Designing a nanobody against MJ1514

The target is the putative gamma-glutamylcyclotransferase MJ1514 from Methanocaldococcus jannaschii: MEYVFVYGSLRKGFWNHEPYLKNSKFIGKGKTKEKYAMYVNIIPYVVENEKISHIVGEVYEVDEKTLKRIDCLEGHPDYYRRKKVSIILDSGKEIEAWLYFYPESCGILVESGDYKDYRG

The starting binder is a nanobody of 125 residues: EVQLVESGGGLVQAGGSLRLFCAASGFTVSNYYMAWLRQAPGKRREWVAYISDRGSTNYADSVRDRFTISRDNAKNTVSLQMNSLKPEDTAIYFCAAYGVKIDDDGRRLPGLVHWGQGTQVTVSS

In silico complex, binder last:
Amino acid sequence: MEYVFVYGSLRKGFWNHEPYLKNSKFIGKGKTKEKYAMYVNIIPYVVENEKISHIVGEVYEVDEKTLKRIDCLEGHPDYYRRKKVSIILDSGKEIEAWLYFYPESCGILVESGDYKDYRG
Amino acid sequence: EVQLVESGGGLVQAGGSLRLFCAASGFTVSNYYMAWLRQAPGKRREWVAYISDRGSTNYADSVRDRFTISRDNAKNTVSLQMNSLKPEDTAIYFCAAYGVKIDDDGRRLPGLVHWGQGTQVTVSS
Repeated sequence: MEYVFVYGSLRKGFWNHEPYLKNSKFIGKGKTKEKYAMYVNIIPYVVENEKISHIVGEVYEVDEKTLKRIDCLEGHPDYYRRKKVSIILDSGKEIEAWLYFYPESCGILVESGDYKDYRG
Repeated sequence: EVQLVESGGGLVQAGGSLRLFCAASGFTVSNYYMAWLRQAPGKRREWVAYISDRGSTNYADSVRDRFTISRDNAKNTVSLQMNSLKPEDTAIYFCAAYGVKIDDDGRRLPGLVHWGQGTQVTVSS
């Protein structure tokens, strides 16, 4: 079992949530402990080397099969590349989870770090 | 069954032109954001261009003014006209579809749902 931090179309209420995560355990809402940068070009891109905001998202507990399906969706490792990061859950608990990064900015900066704040 | 099939790739001389096609089955392209991405040897996959479900277009800076994305709703296809090709444009080109939902607040919620298998473009110097 692995923890995945989702910040885009896999979040509850977004396009890919049900097909990938409906049977996975929801752990909690939270933000990344460290600051990164979220850009949006259709979908969000989180850039590790820019320190703008705590990224807002959700943590799920996933099995190996589900993680592989998410890797295919995200094009890992050729497109996004995942790395374990610390997440501070809304409960205050700290957990390590996989986050999908992209190396370069792509699109418009969302200064809040929350994809829900993007208006395209 | 949903499928995206790219075609039109090949070998072309620098300065030349090529037109790629993406044929979709199992869904209607006009209801989706459609995009082209590419992956050069040894590099990460990167976005090239998109056309929204409303017909607006955008391009990566490296291809702006050289590439044109267009959509043929009657044929359920998307194409990429590539002019003034450079060796740096050598890559596998992928067609992608992003599903669009409108939530209760009227917010558009795109998400990547399908990739094609890719078509090779090789630009010789």

The site lies largely in the target's loops. The binder's CDR3 reaches target Phe14, Trp15, Asn16 and Lys116, all three CDRs meet target Ile42, and the framework rests against target Asp78 and Tyr79. Numbering is sequential along each chain. All structures and binding effects described here are predicted by computation, and none is measured in a laboratory. Each variant is built on the template, meaning the best design so far, and compared with it.

1. Problem: What happens when the binder's CDR3 changes from glycine 99 to alanine? Solution: Predicted affinity falls, and the template stays. Glycine only grazes target Trp15, whereas alanine presses against it. Elsewhere, binder Arg44 loses its hydrogen bond to the backbone of target Tyr79. Even a methyl group may be enough to shift how the binder sits.

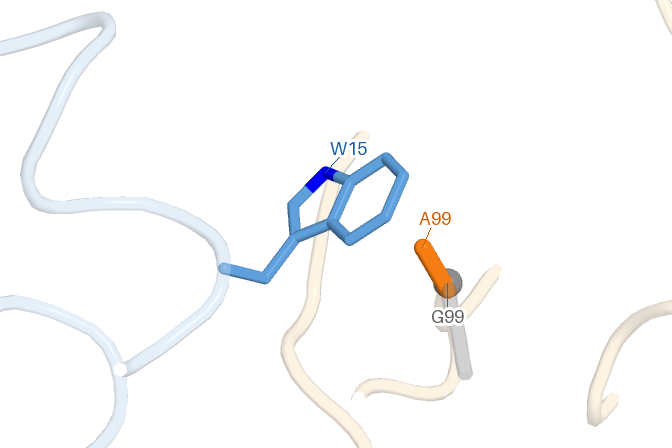
Glycine 99 to alanine beside target Trp15, with the old side chain in gray, the new in orange and the target in blue. In every panel, a dashed line is a polar contact in that particular model; some don't hold up in repeat predictions, and the text doesn't count them.

2. Problem: How does the binder fare with valine 113 to alanine, also in CDR3? Solution: The modelled interface improves, and this variant becomes the template. Both side chains lie against target Trp15, so the contacts do not explain the gain. The smaller one may simply fit more easily beside the bulky ring.

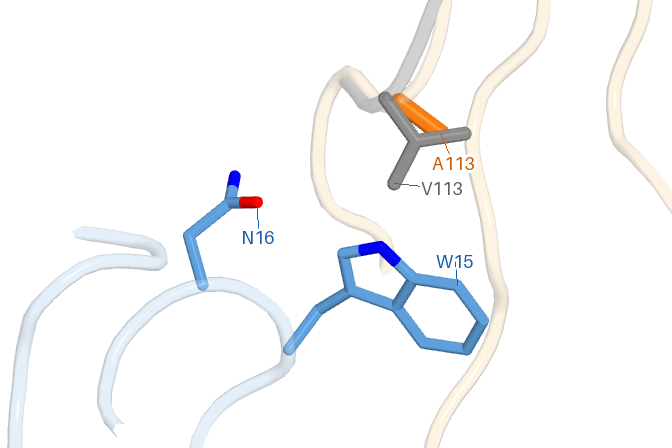
Valine 113 to alanine, with target Trp15 and Asn16.

3. Problem: What follows from combining serine 52 to threonine in CDR2 with isoleucine 102 to valine and leucine 109 to tyrosine in CDR3? Solution: The variant is expected to be a stronger binder, and all three edits enter the template. Positions 52 and 102 make no lasting target contact before or after. Leu109 touches target Phe14, while Tyr109 also reaches target Tyr115 and Lys116 and hydrogen-bonds to the latter's backbone. Binder Tyr32 gains contact with target Trp15, and binder Tyr33 leaves target Ile42. The new ring and hydroxyl are a plausible cause, but the edits arrive together and none can take sole credit.

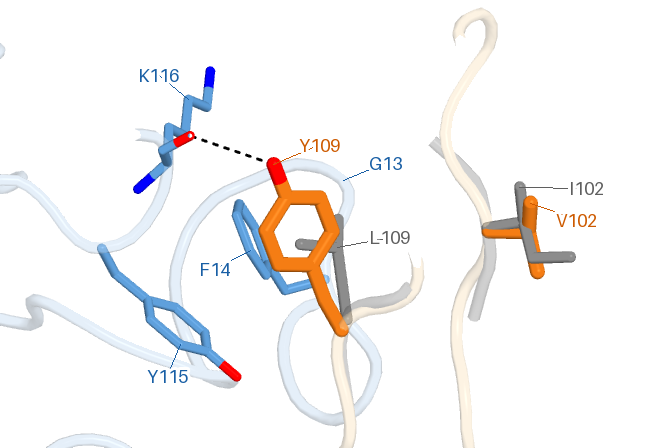
Leucine 109 to tyrosine and isoleucine 102 to valine, with target Gly13, Phe14, Tyr115 and Lys116.

4. Problem: What does lysine 101 to tyrosine do in CDR3? Solution: Predicted affinity is about the same, so the template keeps lysine. The lysine lies along target Gly13, Phe14 and Trp15, whereas tyrosine meets only Phe14. Contact between aromatic rings may make up for the narrower reach.

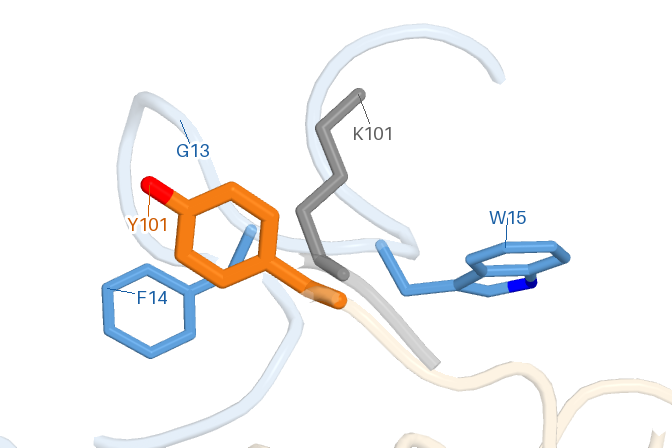
Lysine 101 to tyrosine, with target Gly13, Phe14 and Trp15.

5. Problem: Where does glycine 99 to leucine take the binder? Solution: It is a far poorer predicted binder, and the edit is dropped. Leucine bears on target Trp15, which glycine scarcely reaches, while binder Tyr32 loses contact with that residue. Hydrogen bonds from binder Gln39 to target Asp78 and from binder Arg44 to the target Tyr79 backbone also go. Although Arg44 finds other partners, the added bulk seems to disturb the wider fit.

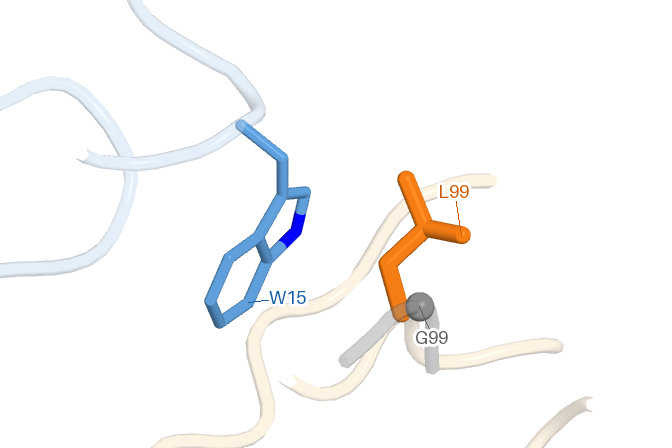
Glycine 99 to leucine, beside target Trp15.

6. Problem: What is the effect of glycine 111 to tryptophan in CDR3? Solution: The modelled interface deteriorates sharply, and the template stands. Glycine lightly brushes target Ser9, Trp15, Asn16 and Ile43. Tryptophan leans on target Trp15 and Asn16, but binder Tyr32 parts from Trp15, and binder Lys101 from target Gly13 and Phe14. The space is probably too tight to hold a large ring without displacing its neighbours.

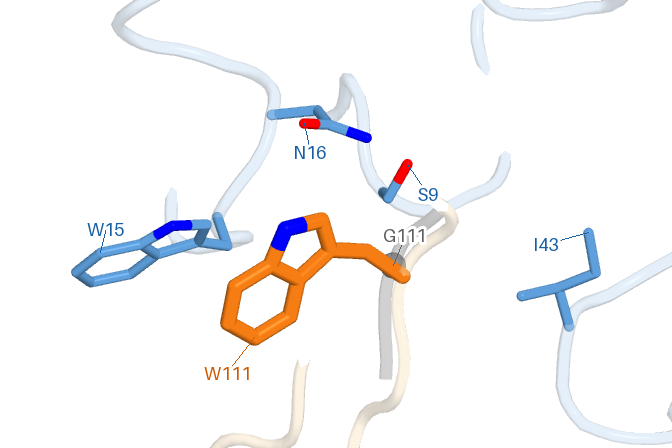
Glycine 111 to tryptophan, among target Ser9, Trp15, Asn16 and Ile43.

7. Problem: How does the binder respond to tyrosine 109 to histidine? Solution: Predicted affinity falls steeply, so tyrosine stays. Histidine keeps the contact with target Phe14 but gives up target Tyr115 and Lys116, including the backbone hydrogen bond. Its smaller, more polar ring appears unable to span these parts of the site.

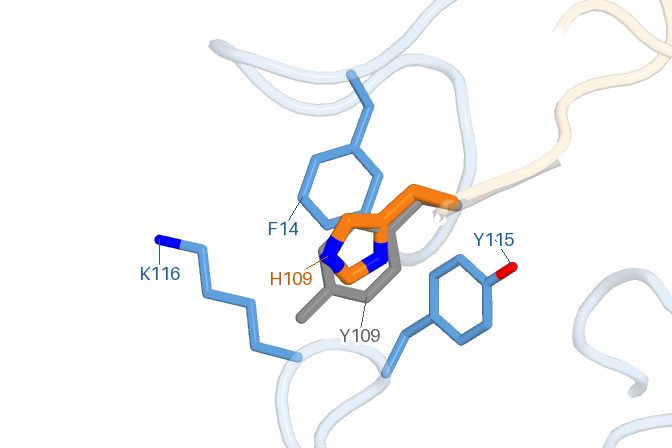
Tyrosine 109 to histidine, with target Phe14, Tyr115 and Lys116.

8. Problem: What if CDR3 takes glycine 99 to glutamate, lysine 101 to tyrosine and tyrosine 109 to leucine together? Solution: This variant is expected to be a much weaker binder, and none of its edits is kept. Glu99 adds a hydrogen bond to target Trp15, and Tyr101 adds one to the backbone of target Gly13. Leu109, however, retains only target Phe14, and binder Tyr32 loses target Trp15. Crowding at 99 and shorter reach at 109 may outweigh the new bonds, though their shares cannot be separated.

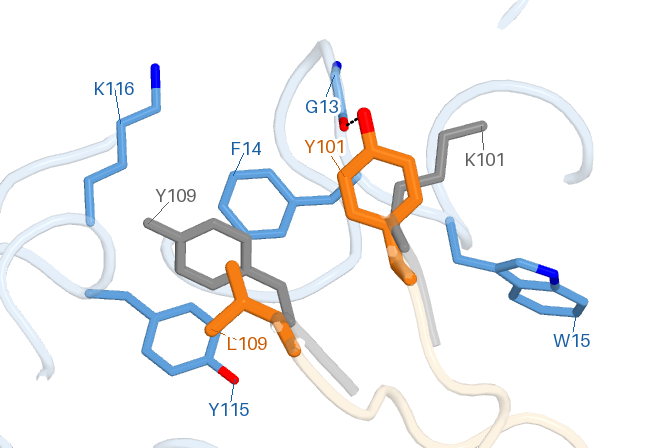
Lysine 101 to tyrosine and tyrosine 109 to leucine, with target Gly13, Phe14, Trp15, Tyr115 and Lys116.

9. Problem: What comes of valine 29 to isoleucine in CDR1? Solution: Predicted affinity rises slightly, and the edit joins the template. Neither residue is in sustained contact with the target, so the contacts offer no explanation. The extra carbon might help the loop settle within the nanobody.

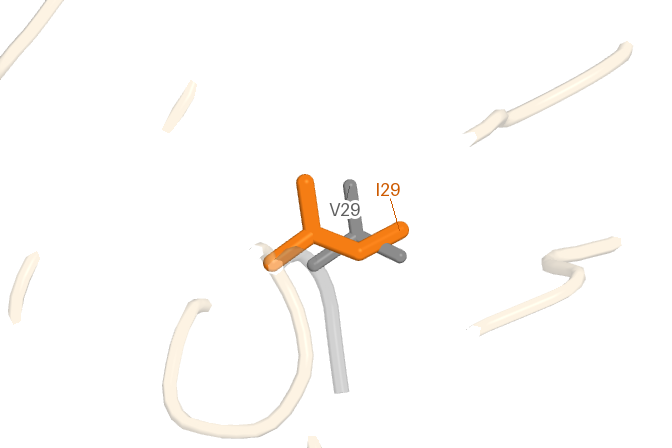
Valine 29 to isoleucine, with no target residue near enough to draw.

10. Problem: How does proline 110 to isoleucine in CDR3 compare with the template? Solution: It gives a poorer predicted binder, and proline remains. Both residues rest on target Ile42 and hydrogen-bond through their backbone to target Tyr115. Farther off, contacts rearrange, and binder Gln39 loses its hydrogen bond to target Asp78. With the local partners unchanged, one possible reason is that proline's rigid ring holds the loop in a useful shape.

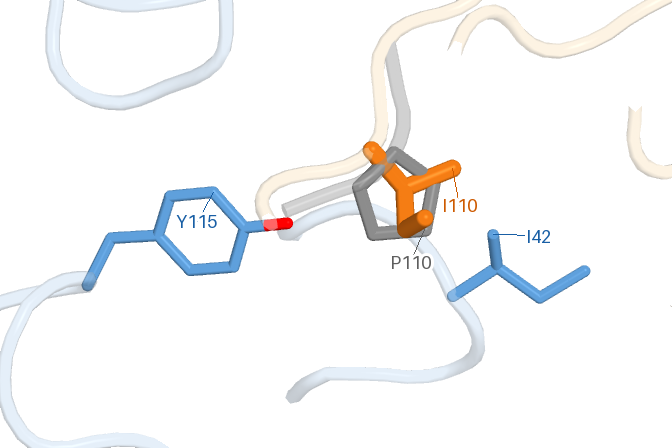
Proline 110 to isoleucine, with target Ile42 and Tyr115.

11. Problem: With Ile29 now in the template, what does lysine 101 to tyrosine do? Solution: Predicted affinity is essentially unchanged, and lysine is retained. Here either side chain touches just target Phe14, while binder Leu112 trades target Leu73 for Ile43 and Tyr79. Lysine's carbon chain and tyrosine's ring seem to serve about equally well.

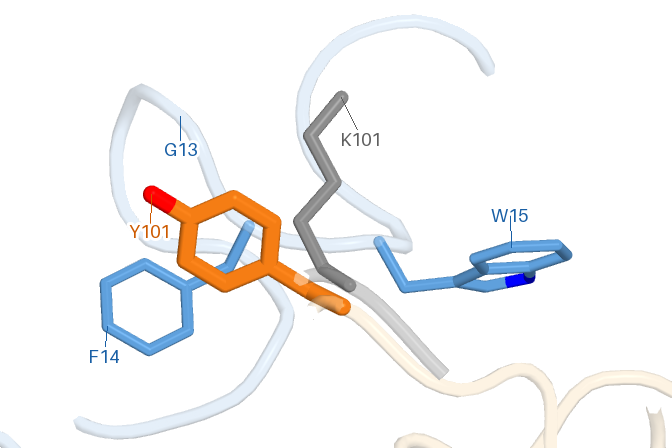
Lysine 101 to tyrosine, near target Gly13, Phe14 and Trp15.

12. Problem: What happens to the binder with glycine 99 to asparagine? Solution: The modelled interface deteriorates, and glycine stays. Asparagine turns a glancing contact with target Trp15 into a full one, but binder Tyr32 loses that residue and binder Gln39 loses its hydrogen bond to target Asp78. Polar and nonpolar replacements both fare worse, which suggests a need for glycine's small size or backbone freedom.

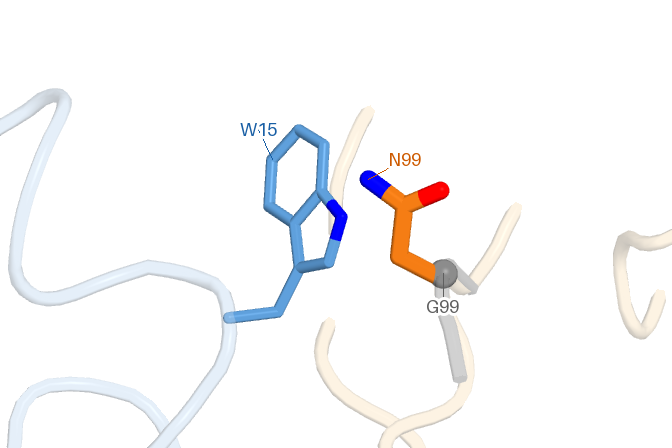
Glycine 99 to asparagine, beside target Trp15.

13. Problem: What does tyrosine 109 to valine mean for the binder? Solution: It is a much poorer predicted binder, and the template is unchanged. Valine still touches target Phe14 and Tyr115, but neither lies against target Lys116 nor bonds to its backbone. Histidine loses the same interactions, so reaching Lys116 is probably an important part of tyrosine's role.

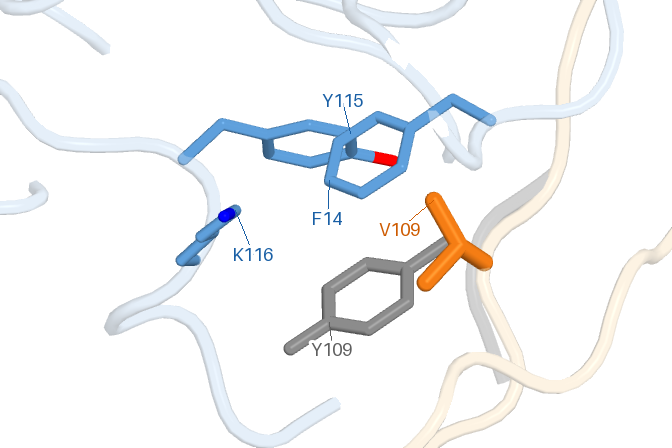
Tyrosine 109 to valine, with target Phe14, Tyr115 and Lys116.

14. Problem: How does the binder fare with lysine 101 to glutamate? Solution: Predicted affinity falls a long way, and the edit is discarded. Glutamate keeps lysine's contact with target Phe14 and adds target Gly13, so its own contacts do not account for the loss. Since neutral tyrosine is tolerated, the likelier trouble is a negative charge beside an aromatic surface, rather than the missing positive one.

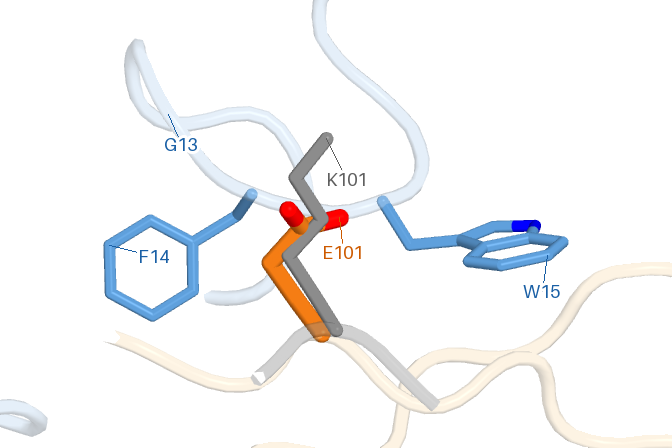
Lysine 101 to glutamate, with target Gly13, Phe14 and Trp15.

The best design is variant 9, which carries valine 29 to isoleucine, serine 52 to threonine, isoleucine 102 to valine, leucine 109 to tyrosine and valine 113 to alanine. It is a far better predicted binder than the start, and its interface is modelled with confidence.

Its sequence is: EVQLVESGGGLVQAGGSLRLFCAASGFTISNYYMAWLRQAPGKRREWVAYITDRGSTNYADSVRDRFTISRDNAKNTVSLQMNSLKPEDTAIYFCAAYGVKVDDDGRRYPGLAHWGQGTQVTVSS

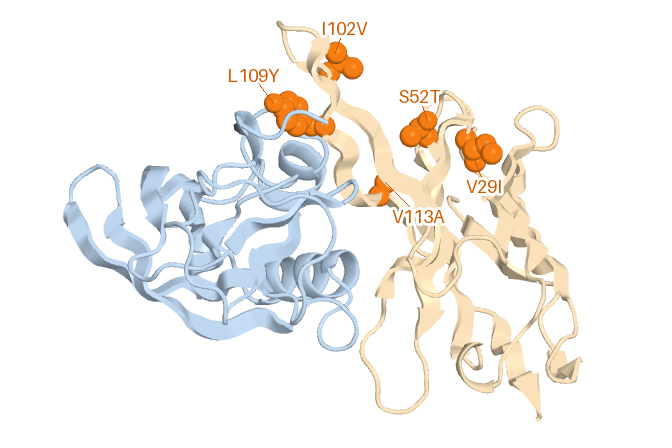
The whole final complex, with the target in pale blue, the binder in pale orange and side chains that differ from the start as orange spheres.

What does this target want from a binder? The predictions favor tyrosine at binder position 109, long enough to span target Phe14, Tyr115 and Lys116 and able to hydrogen-bond to the Lys116 backbone. They favor proline at 110 against target Ile42, and small residues near target Trp15: glycine at 99 and 111, and alanine at 113. Position 101 accepts lysine or tyrosine against target Phe14.

Unedited residues carry much of the remaining modelled interface, although alternatives to them are untested. Binder Tyr32 meets target Trp15, binder Tyr50 and Tyr98 cover target Ile42, and the backbone of binder Leu112 bonds to target Asn16. Framework Leu37, Gln39, Arg44, Arg45 and Trp115 supply packing and hydrogen bonds around target Asp78 and Tyr79.

The predictions argue against adding a side chain at binder position 99, a bulky ring at 111, a shorter residue at 109, isoleucine at 110 or glutamate at 101. Around target Trp15 especially, they favor leaving room over adding contact.